Side-chain swaps in a helical minibinder against a DUF3841 protein

A helix-borne histidine, set among aromatic and acidic side chains, marks the binding site on the target, a DUF3841 domain-containing protein from Bacillales.

Target sequence: MIVHTVQPLSIYWLMRDQGYYEGSSKYVCEDFKKPYDWMKAQMMDRIPDYQGSSYPVWVWKRTVNRNEECLLPTGQRGVILTLDIPDQQILWSCFESWHCILNDSPVTLNEAEWEKYDRENWANMQETWPRIFDFDLLKTIDPEWHNFDDNWVQGVTPKITMDQVKKVKRFIAK

Starting binder, 75 residues: SLERILNSSLIYFRRQANYVAGFFEKGGDEEKYKARMRMLLPFYNRFMEKIGSKLDEELKKEFDKILKKMEKYLQ

A model of the two together, with the target as the first chain:
């Protein structure tokens, strides 16, 4: 399927040199290691033949708006890569609810459930985390509680290769 | 990487605060939107506890704008 990723220009040069790019544990901040290890475990469980050799590479289903969705520091040279990646190599999740996991927080369906987890000091909150992959469930949540937006679906893949690159657009992050 | 997490989180908090503010401005149910903002603030505070000391001045200003927006709609 056609997907899009924003990368530093230096990562594109690396891909040109070695033919691929994959995430590395040495670039994962210690404060966020737990949620990234959880996502890697989900990838191992859900992506065929992936054995956890790398950390996630992030992709988008839609074209990236450089002015709003850049994900790079202002002034950094970047690329938007358009890639053709096999569907089974991508694990899709909700962008907004992923940030609950990044902050060691439950992914709740309503205020009453949030209050329950709050009273329990968030015990067993990880049982709620797989909800980030359940778009049918997320669409049923009161939008005043959880803003699920089909345009803000993110993906992870173990690796991207030069063979997959269909378009390269260079830019400077604003 | 830390930079990716910081920028992704900035987008996340900005989108959430703007979404809630949009409901307030359209005359939506005030108690529902205040409840949503009250749940968003702990996420912001936990994030800032983890990495607030690692923000450069430019990112710090951007996150502060979001906090001020949340506080405005919690009044």
């Amino acid at each position: 399927m056609i997907v899009h990723t924003v990368q530093p220009l230096s990562i594109y040069w690396l891909m040109r040199d070695q033919g691929y790019y994959e995430g590395s544990s040495k670039y994962v901040c210690e404060d966020f290691k737990k949620p990234y290890d959880w996502m890697k475990a989900q990838m191992m469980d859900r992506i065929p033949d992936y054995q956890g050799s790398s950390y996630p590479v992030w992709v988008w289903k839609r074209t990236v708006n450089r002015n709003e969705e850049c994900l790079l520091p202002t002034g950094q040279r970047g690329v938007i890569l358009t890639l053709d990646i096999p569907d089974q190599q991508i694990l899709w999740s909700c962008f907004e609810s992923w940030h609950c996991i990044l902050n060691d927080s439950p992914v709740t369906l309503n205020e009453a459930e949030w209050e329950k987890y709050d009273r329990e000091n968030w015990a067993n909150m990880q049982e709620t985390w797989p909800r980030i992959f359940d778009f049918d469930l997320l669409k049923t949540i009161d939008p005043e509680w959880h803003n699920f937006d089909d345009n803000w679906v993110q993906g992870v893949t173990p690796k991207i290769t030069m063979d997959q690159v269909k378009k390269v657009k260079r830019f400077i992050a604003k | 990487s830390l930079e990716r997490i910081l920028n992704s989180s900035l987008i996340y908090f900005r989108r959430q605060a703007n979404y809630v503010a949009g409901f307030f401005e359209k005359g939506g149910d005030e108690e529902k939107y205040k409840a949503r903002m009250r749940m968003l603030l702990p996420f912001y505070n936990r994030f800032m506890e983890k990495i607030g000391s690692k923000l450069d001045e430019e990112l710090k200003k951007e996150f502060d704008k979001i906090l001020k927006k949340m506080e405005k709609y919690l009044q």

The binder's first helix, with contacts from positions 2 to 23, crosses that histidine, target His99. Its second helix, with contacts from positions 32 to 54, runs from target Glu144 past Trp114 to Phe32. All structures and effects described here are model predictions, untested by experiment. Each variant makes several swaps in the incumbent, the best binder so far.

1. Y12E+R15Q+P42I comes out far behind the start in the prediction. In the starting binder, Tyr12 rests against target Phe95, Glu96 and His99, Arg15 forms salt bridges with target Glu96 and Asp149, and Pro42 grazes target Trp114. The variant cannot be placed reliably, so its contacts are unknown. Trading a ring for an acid while removing a positive charge plausibly suits this acidic patch poorly, though no single swap can be blamed.

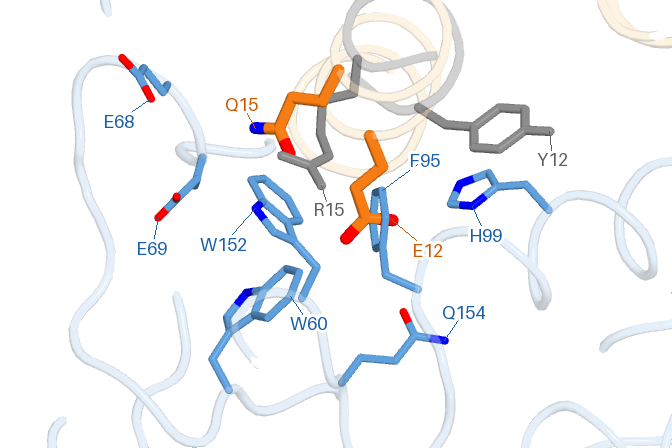
Y12E+R15Q laid onto the starting pose, with old side chains gray, new ones orange and target residues, including Phe95, His99 and Trp152, blue. In every panel, a dashed line is a polar contact in that particular model; some don't hold up in repeat predictions, and the text doesn't count them.

2. Y12F+I51A is expected to enhance affinity. Without the hydroxyl, binder Phe12 still lies against target Glu96 and His99 but leaves Phe95, while the smaller Ala51 still reaches target Phe32. Binder Arg4 and Lys50 gain hydrogen bonds to target Gln154 and the Asp31 backbone, respectively. The trimming may let the helices settle differently. Both swaps carry forward.

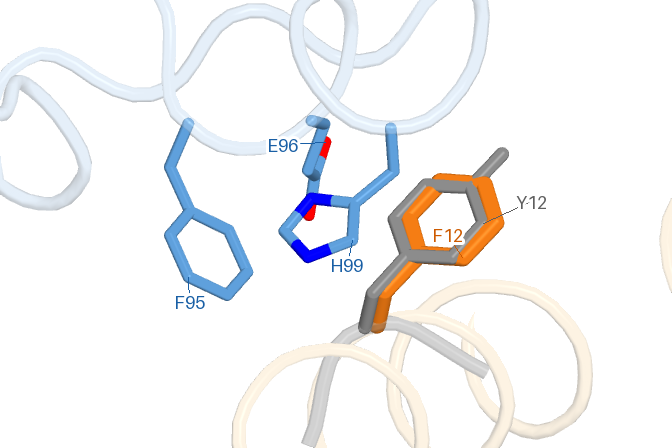
Y12F beside target Phe95, Glu96 and His99.

3. E3Y+A35H+R46S leaves predicted affinity about the same. Binder Tyr3 spreads along the target loop from Cys70 to Pro73, where glutamate meets only Pro73, and His35 hydrogen-bonds to target Glu111. Ser46, however, gives up arginine's hold on target Trp122 and the backbone of Asn103 and Asp104. Gains and losses may cancel, and the incumbent stays.

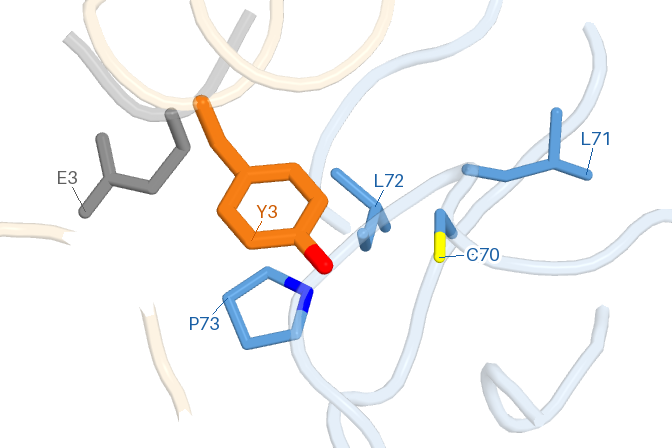
E3Y with target Cys70, Leu71, Leu72 and Pro73.

4. F23L+P42A+R46K is predicted to stabilize the complex. Binder Leu23 keeps phenylalanine's contact with target Glu144, and Ala42 settles against target Trp114, where proline has no steady contact. Lys46 retains target Trp122 but loses arginine's bonds to the target backbone. Proline interrupts helical hydrogen bonding, so its removal from the second helix is a reasonable explanation, though not an isolated one. This variant becomes the incumbent.

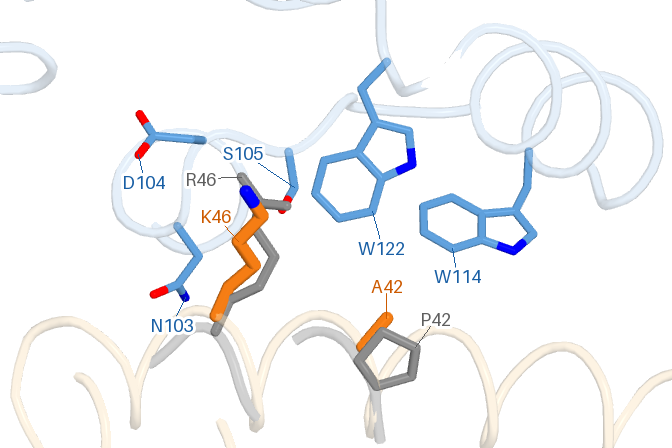
R46K+P42A with target Asn103, Asp104, Trp114 and Trp122.

5. With S9N+R36T+F43I, the design is more likely to bind, by the model. Binder Asn9 leans on target His99 and hydrogen-bonds to Asn103, whereas serine hardly reaches the surface. Thr36 keeps target Trp145 and a bond to the Glu144 backbone, shedding the rest of arginine's network. Ile43 stays on target Ser105 and Trp114 and exchanges Cys100 for Asn103. The added contacts around that asparagine may help, but the credit cannot be divided. All three swaps are kept.

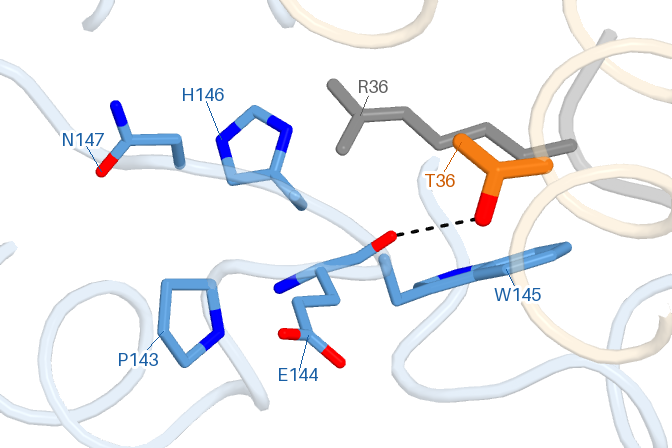
R36T beside the target segment from Pro143 to Asn147.

6. Y19E+K32R+R38A draws level with the new incumbent in the prediction and is set aside. Binder Glu19 trades tyrosine's bond to the target Pro143 backbone for one to Asn147, and approaches the like charge of target Glu96. Arg32 preserves lysine's salt bridges to target Asp142 and Glu144. Ala38 loses the bridge to target Glu111, which therefore seems dispensable.

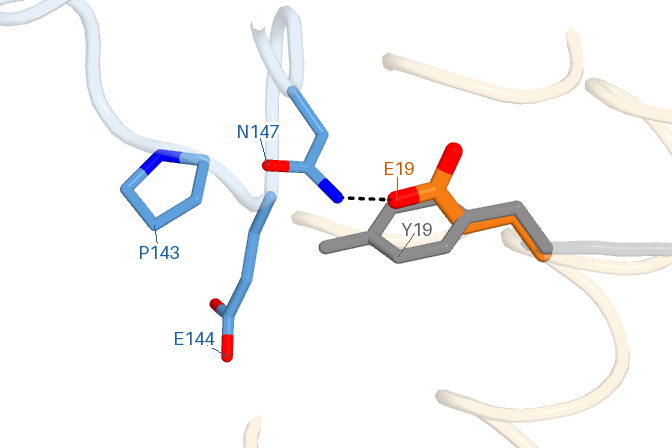
Y19E with target Pro143, Glu144 and Asn147.

7. R4M+Y33N is expected to make little difference to affinity. Binder Met4 touches target Leu71 and Leu72, in place of arginine's Trp58 and Leu71, so an uncharged chain appears to serve equally on this nonpolar patch. The shorter Asn33 nearly loses tyrosine's contact with target Glu144. Neither swap is retained.

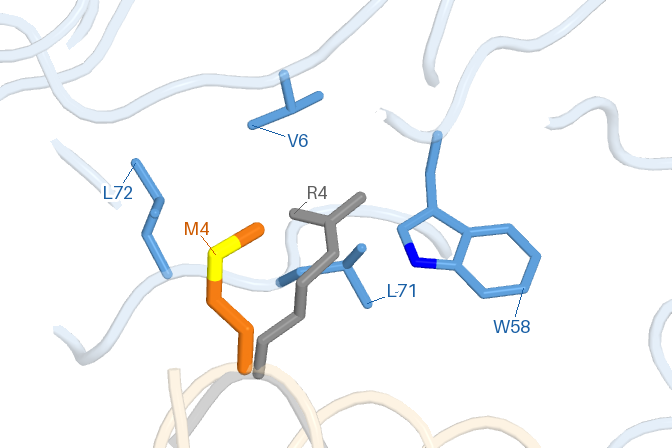
R4M among target Val6, Trp58, Leu71 and Leu72.

8. The model finds R4S+M39K+K46R about as likely to bind as the incumbent, which stands. Binder Ser4 leaves target Trp58 and only brushes Leu71. Lys39 lies against target Trp114 and Trp145 as methionine does, presumably through its hydrocarbon stem, and adds a bond to the Trp145 backbone. Arg46 regains a bond to the target Asn103 backbone, without net benefit to the variant.

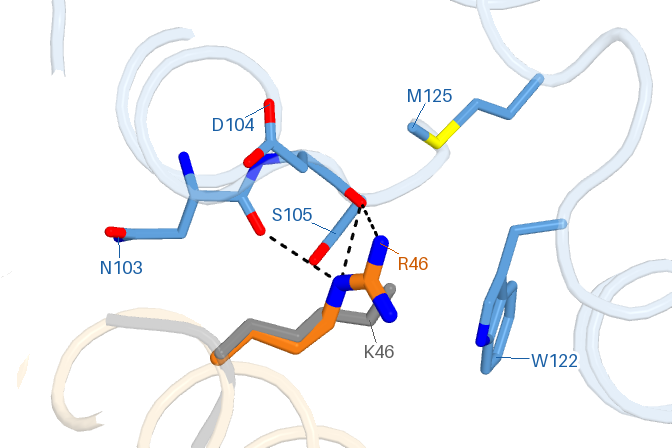
K46R with target Asn103, Asp104, Ser105 and Trp122.

9. I5V+R15Y+R38N neither stabilizes nor destabilizes the predicted complex appreciably. Binder Val5 fits target Phe32 and Tyr36 as isoleucine does, and Asn38 releases target Glu111. Tyr15 forfeits arginine's salt bridges but remains on target Trp152 and hydrogen-bonds to Asn147 and Asp149. A large neutral donor can apparently stand in for the charge here. The incumbent is unchanged.

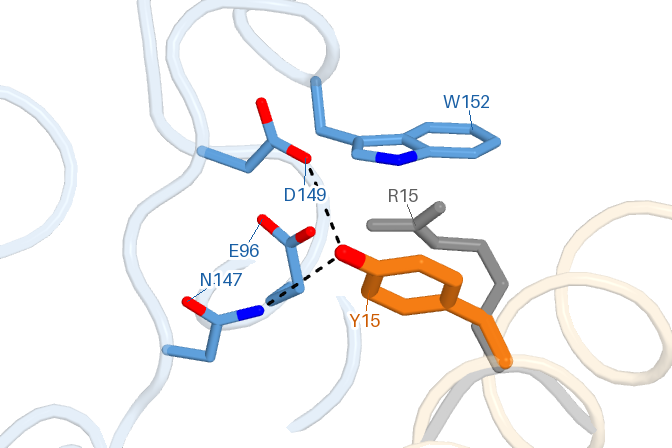
R15Y with target Glu96, Asn147, Asp149 and Trp152.

10. For I11L+M39K+K46R, expected affinity holds steady, and the swaps are dropped. Binder Leu11 keeps isoleucine's partners, target Phe95 and Trp152, and adds Glu69, suggesting that either aliphatic shape suits these rings. Lys39 again bonds to the target Trp145 backbone, while Arg46 largely reproduces lysine's contacts.

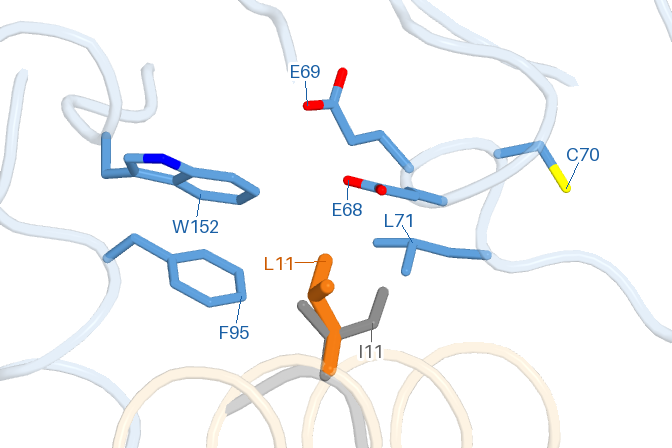
I11L near target Glu69, Phe95 and Trp152.

11. S8L+I43H is expected to reduce affinity. Binder Ser8 hydrogen-bonds to target His99 through both side chain and backbone; Leu8 loses these bonds and rests against target Leu71 and Phe95. His43 gains a bond to target Ser105 and stays on Trp114, but shifts from Asn103 to Cys100. The cost may lie in releasing the target histidine, in placing a polar ring where a hydrophobic group sits, or in both. The incumbent remains.

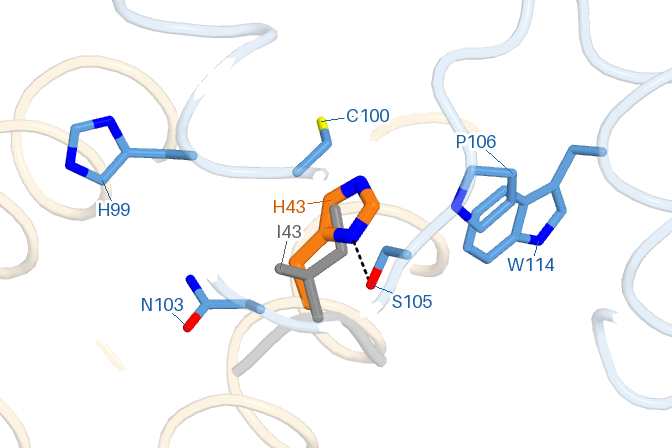
I43H with target Cys100, Asn103, Ser105 and Trp114.

12. N7Q+K46N comes out even in the prediction and is not adopted. Lengthening binder residue 7 moves its contact from target Leu71 to Cys70. Asn46 still reaches target Trp122 and the Asp104 backbone, and adds bonds to Ser105 and the Asn103 backbone. This suggests that position 46 can do without a positive charge.

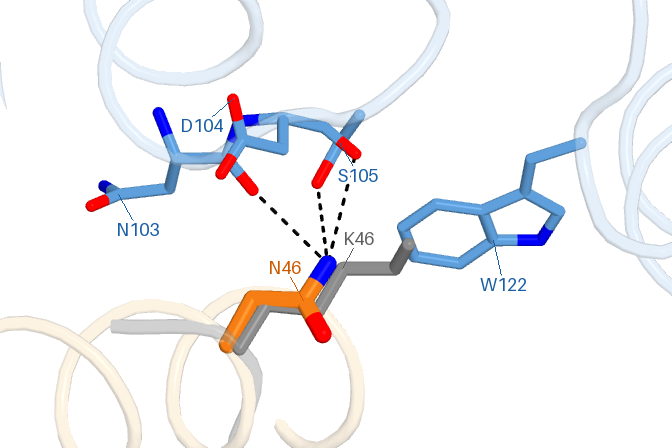
K46N beside target Asn103, Asp104, Ser105 and Trp122.

13. Modelled affinity is essentially unchanged by N7V+T36V, so the incumbent holds. Binder Val7 takes over asparagine's contact with target Leu71. Val36, shaped like threonine but lacking its hydroxyl, stays against target Trp145 and loses the bond to the Glu144 backbone. Binder Tyr33 picks up a bond to that glutamate, perhaps compensating.

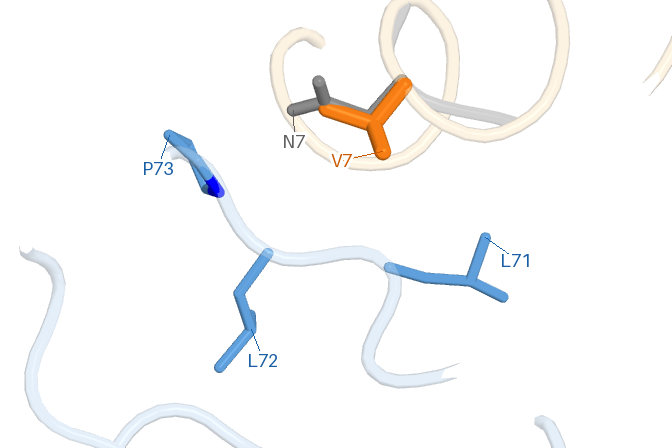
N7V with target Leu71, Leu72 and Pro73.

14. R4Q+N7Q+M39K makes binding neither more nor less likely, by the model. Binder Gln4 withdraws from target Trp58 and only skims Leu71 and Leu72, while Gln7 keeps target Leu71 and adds Cys70. Lys39 preserves methionine's tryptophan contacts and forms its bond to the target backbone, again with no overall gain. Nothing carries forward.

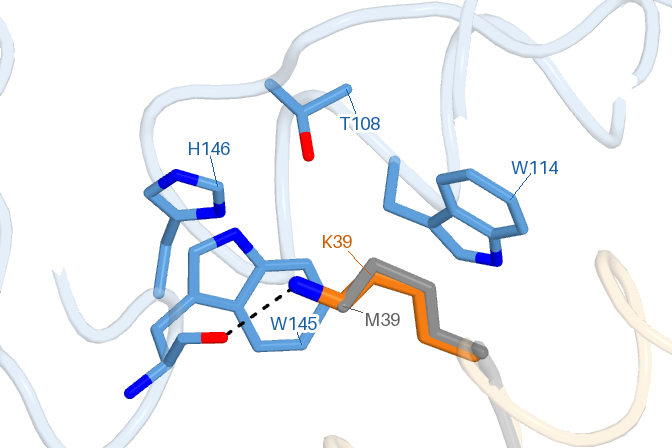
M39K among target Thr108, Trp114, Trp145 and His146.

15. R4E+T36R ties with the incumbent in the prediction and does not replace it. Despite its reversed charge, binder Glu4 still lies on target Leu71, exchanging Trp58 for Leu72. Arg36 bonds to the target backbone from Pro143 to Trp145, where threonine bonds only at Glu144. Unless the swaps offset each other, that richer network offers little advantage.

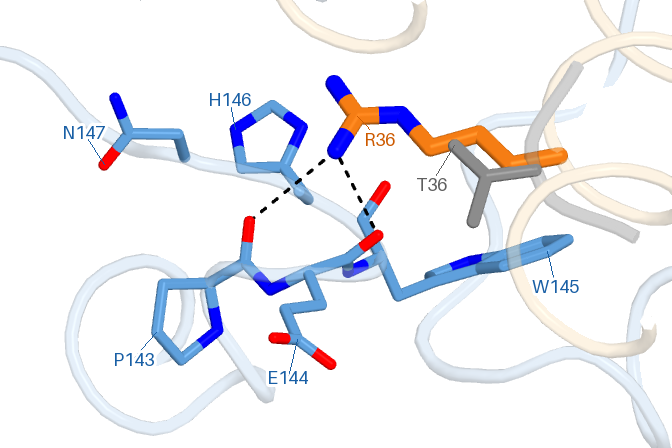
T36R with target Pro143, Glu144 and Trp145.

16. No clear change in predicted stability follows R4K+I5V, and the incumbent is kept. Binder Lys4 has no lasting contact with the target, further suggesting that arginine's contacts there matter little. Val5, though smaller than isoleucine, still meets the rings of target Phe32 and Tyr36.

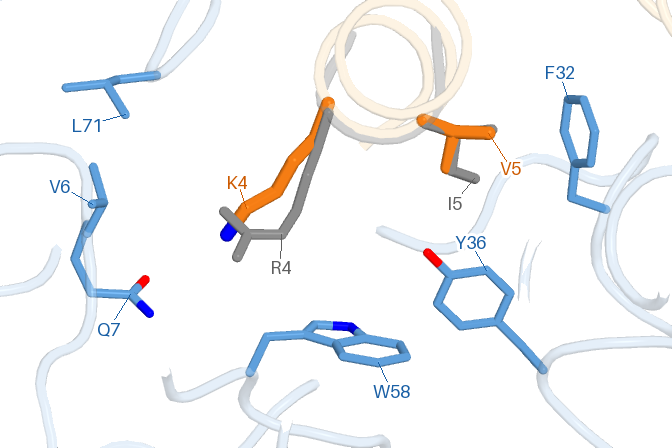
R4K+I5V with target Phe32, Tyr36, Trp58 and Leu71.

17. N7F+T36R+M39K is expected to bind about as well as the incumbent. Binder Phe7 extends beyond target Leu71 to Leu72 and Pro73, and Arg36 and Lys39 add hydrogen bonds to the target loop around Trp145. The contacts do not explain why this fuller interface brings no gain.

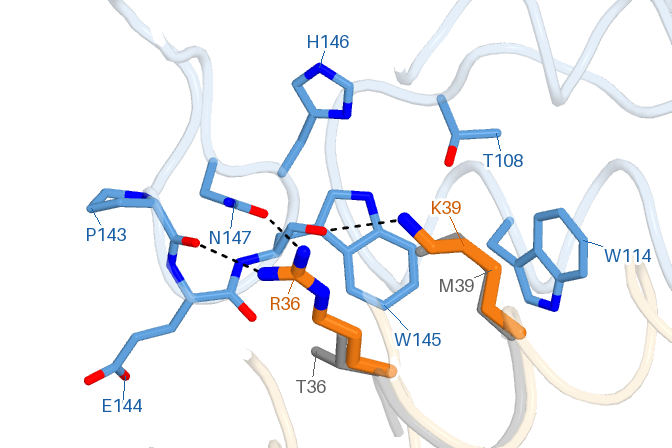
T36R+M39K near target Trp114, Pro143, Glu144, Trp145 and Asn147.

The best design overall is variant 5, which comes out far ahead of the start in the prediction and has a confidently modelled interface. It carries S9N+Y12F+F23L+R36T+P42A+F43I+R46K+I51A.

Final sequence: SLERILNSNLIFFRRQANYVAGLFEKGGDEEKYKATMRMLLAIYNKFMEKAGSKLDEELKKEFDKILKKMEKYLQ

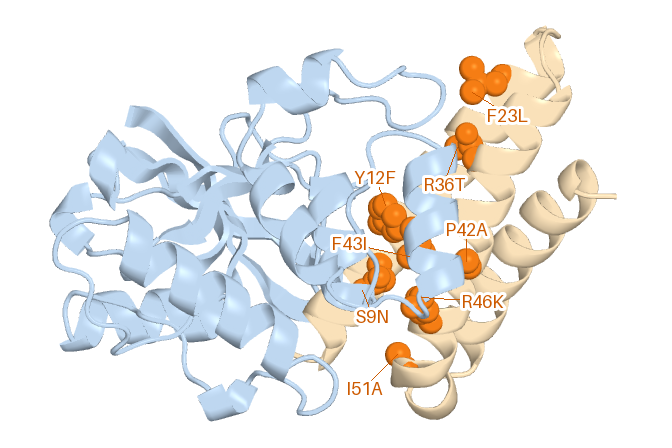
The final complex, with the target pale blue, the binder pale orange and side chains that differ from the start as orange spheres.

On the binder's first helix, the predictions favor small polar side chains, Ser8 and Asn9, bonding to target His99 and Asn103, with the binder's Phe12 ring alongside. Aliphatic residues at binder positions 5 and 11 cover target aromatics. Position 15 suits a large hydrogen-bond donor, arginine or tyrosine, facing target Asp149 and Trp152.

On the second helix, the favored combination sets a long side chain at 39, alanine at 42 and isoleucine at 43 against target Trp114, with binder Phe47 and Ala51 on target Phe32. Basic residues at 32, 50 and 54 pair with target acids, although no variant tests removing those charges. Binder positions 4, 7, 36 and 46 accept varied chemistry, and extra contacts there bring no evident reward.

Because the swaps come in groups, the cautions do too. The predictions disfavor an acid at 12 combined with glutamine at 15 and isoleucine at 42, and a bulky nonpolar residue at 8 combined with histidine at 43.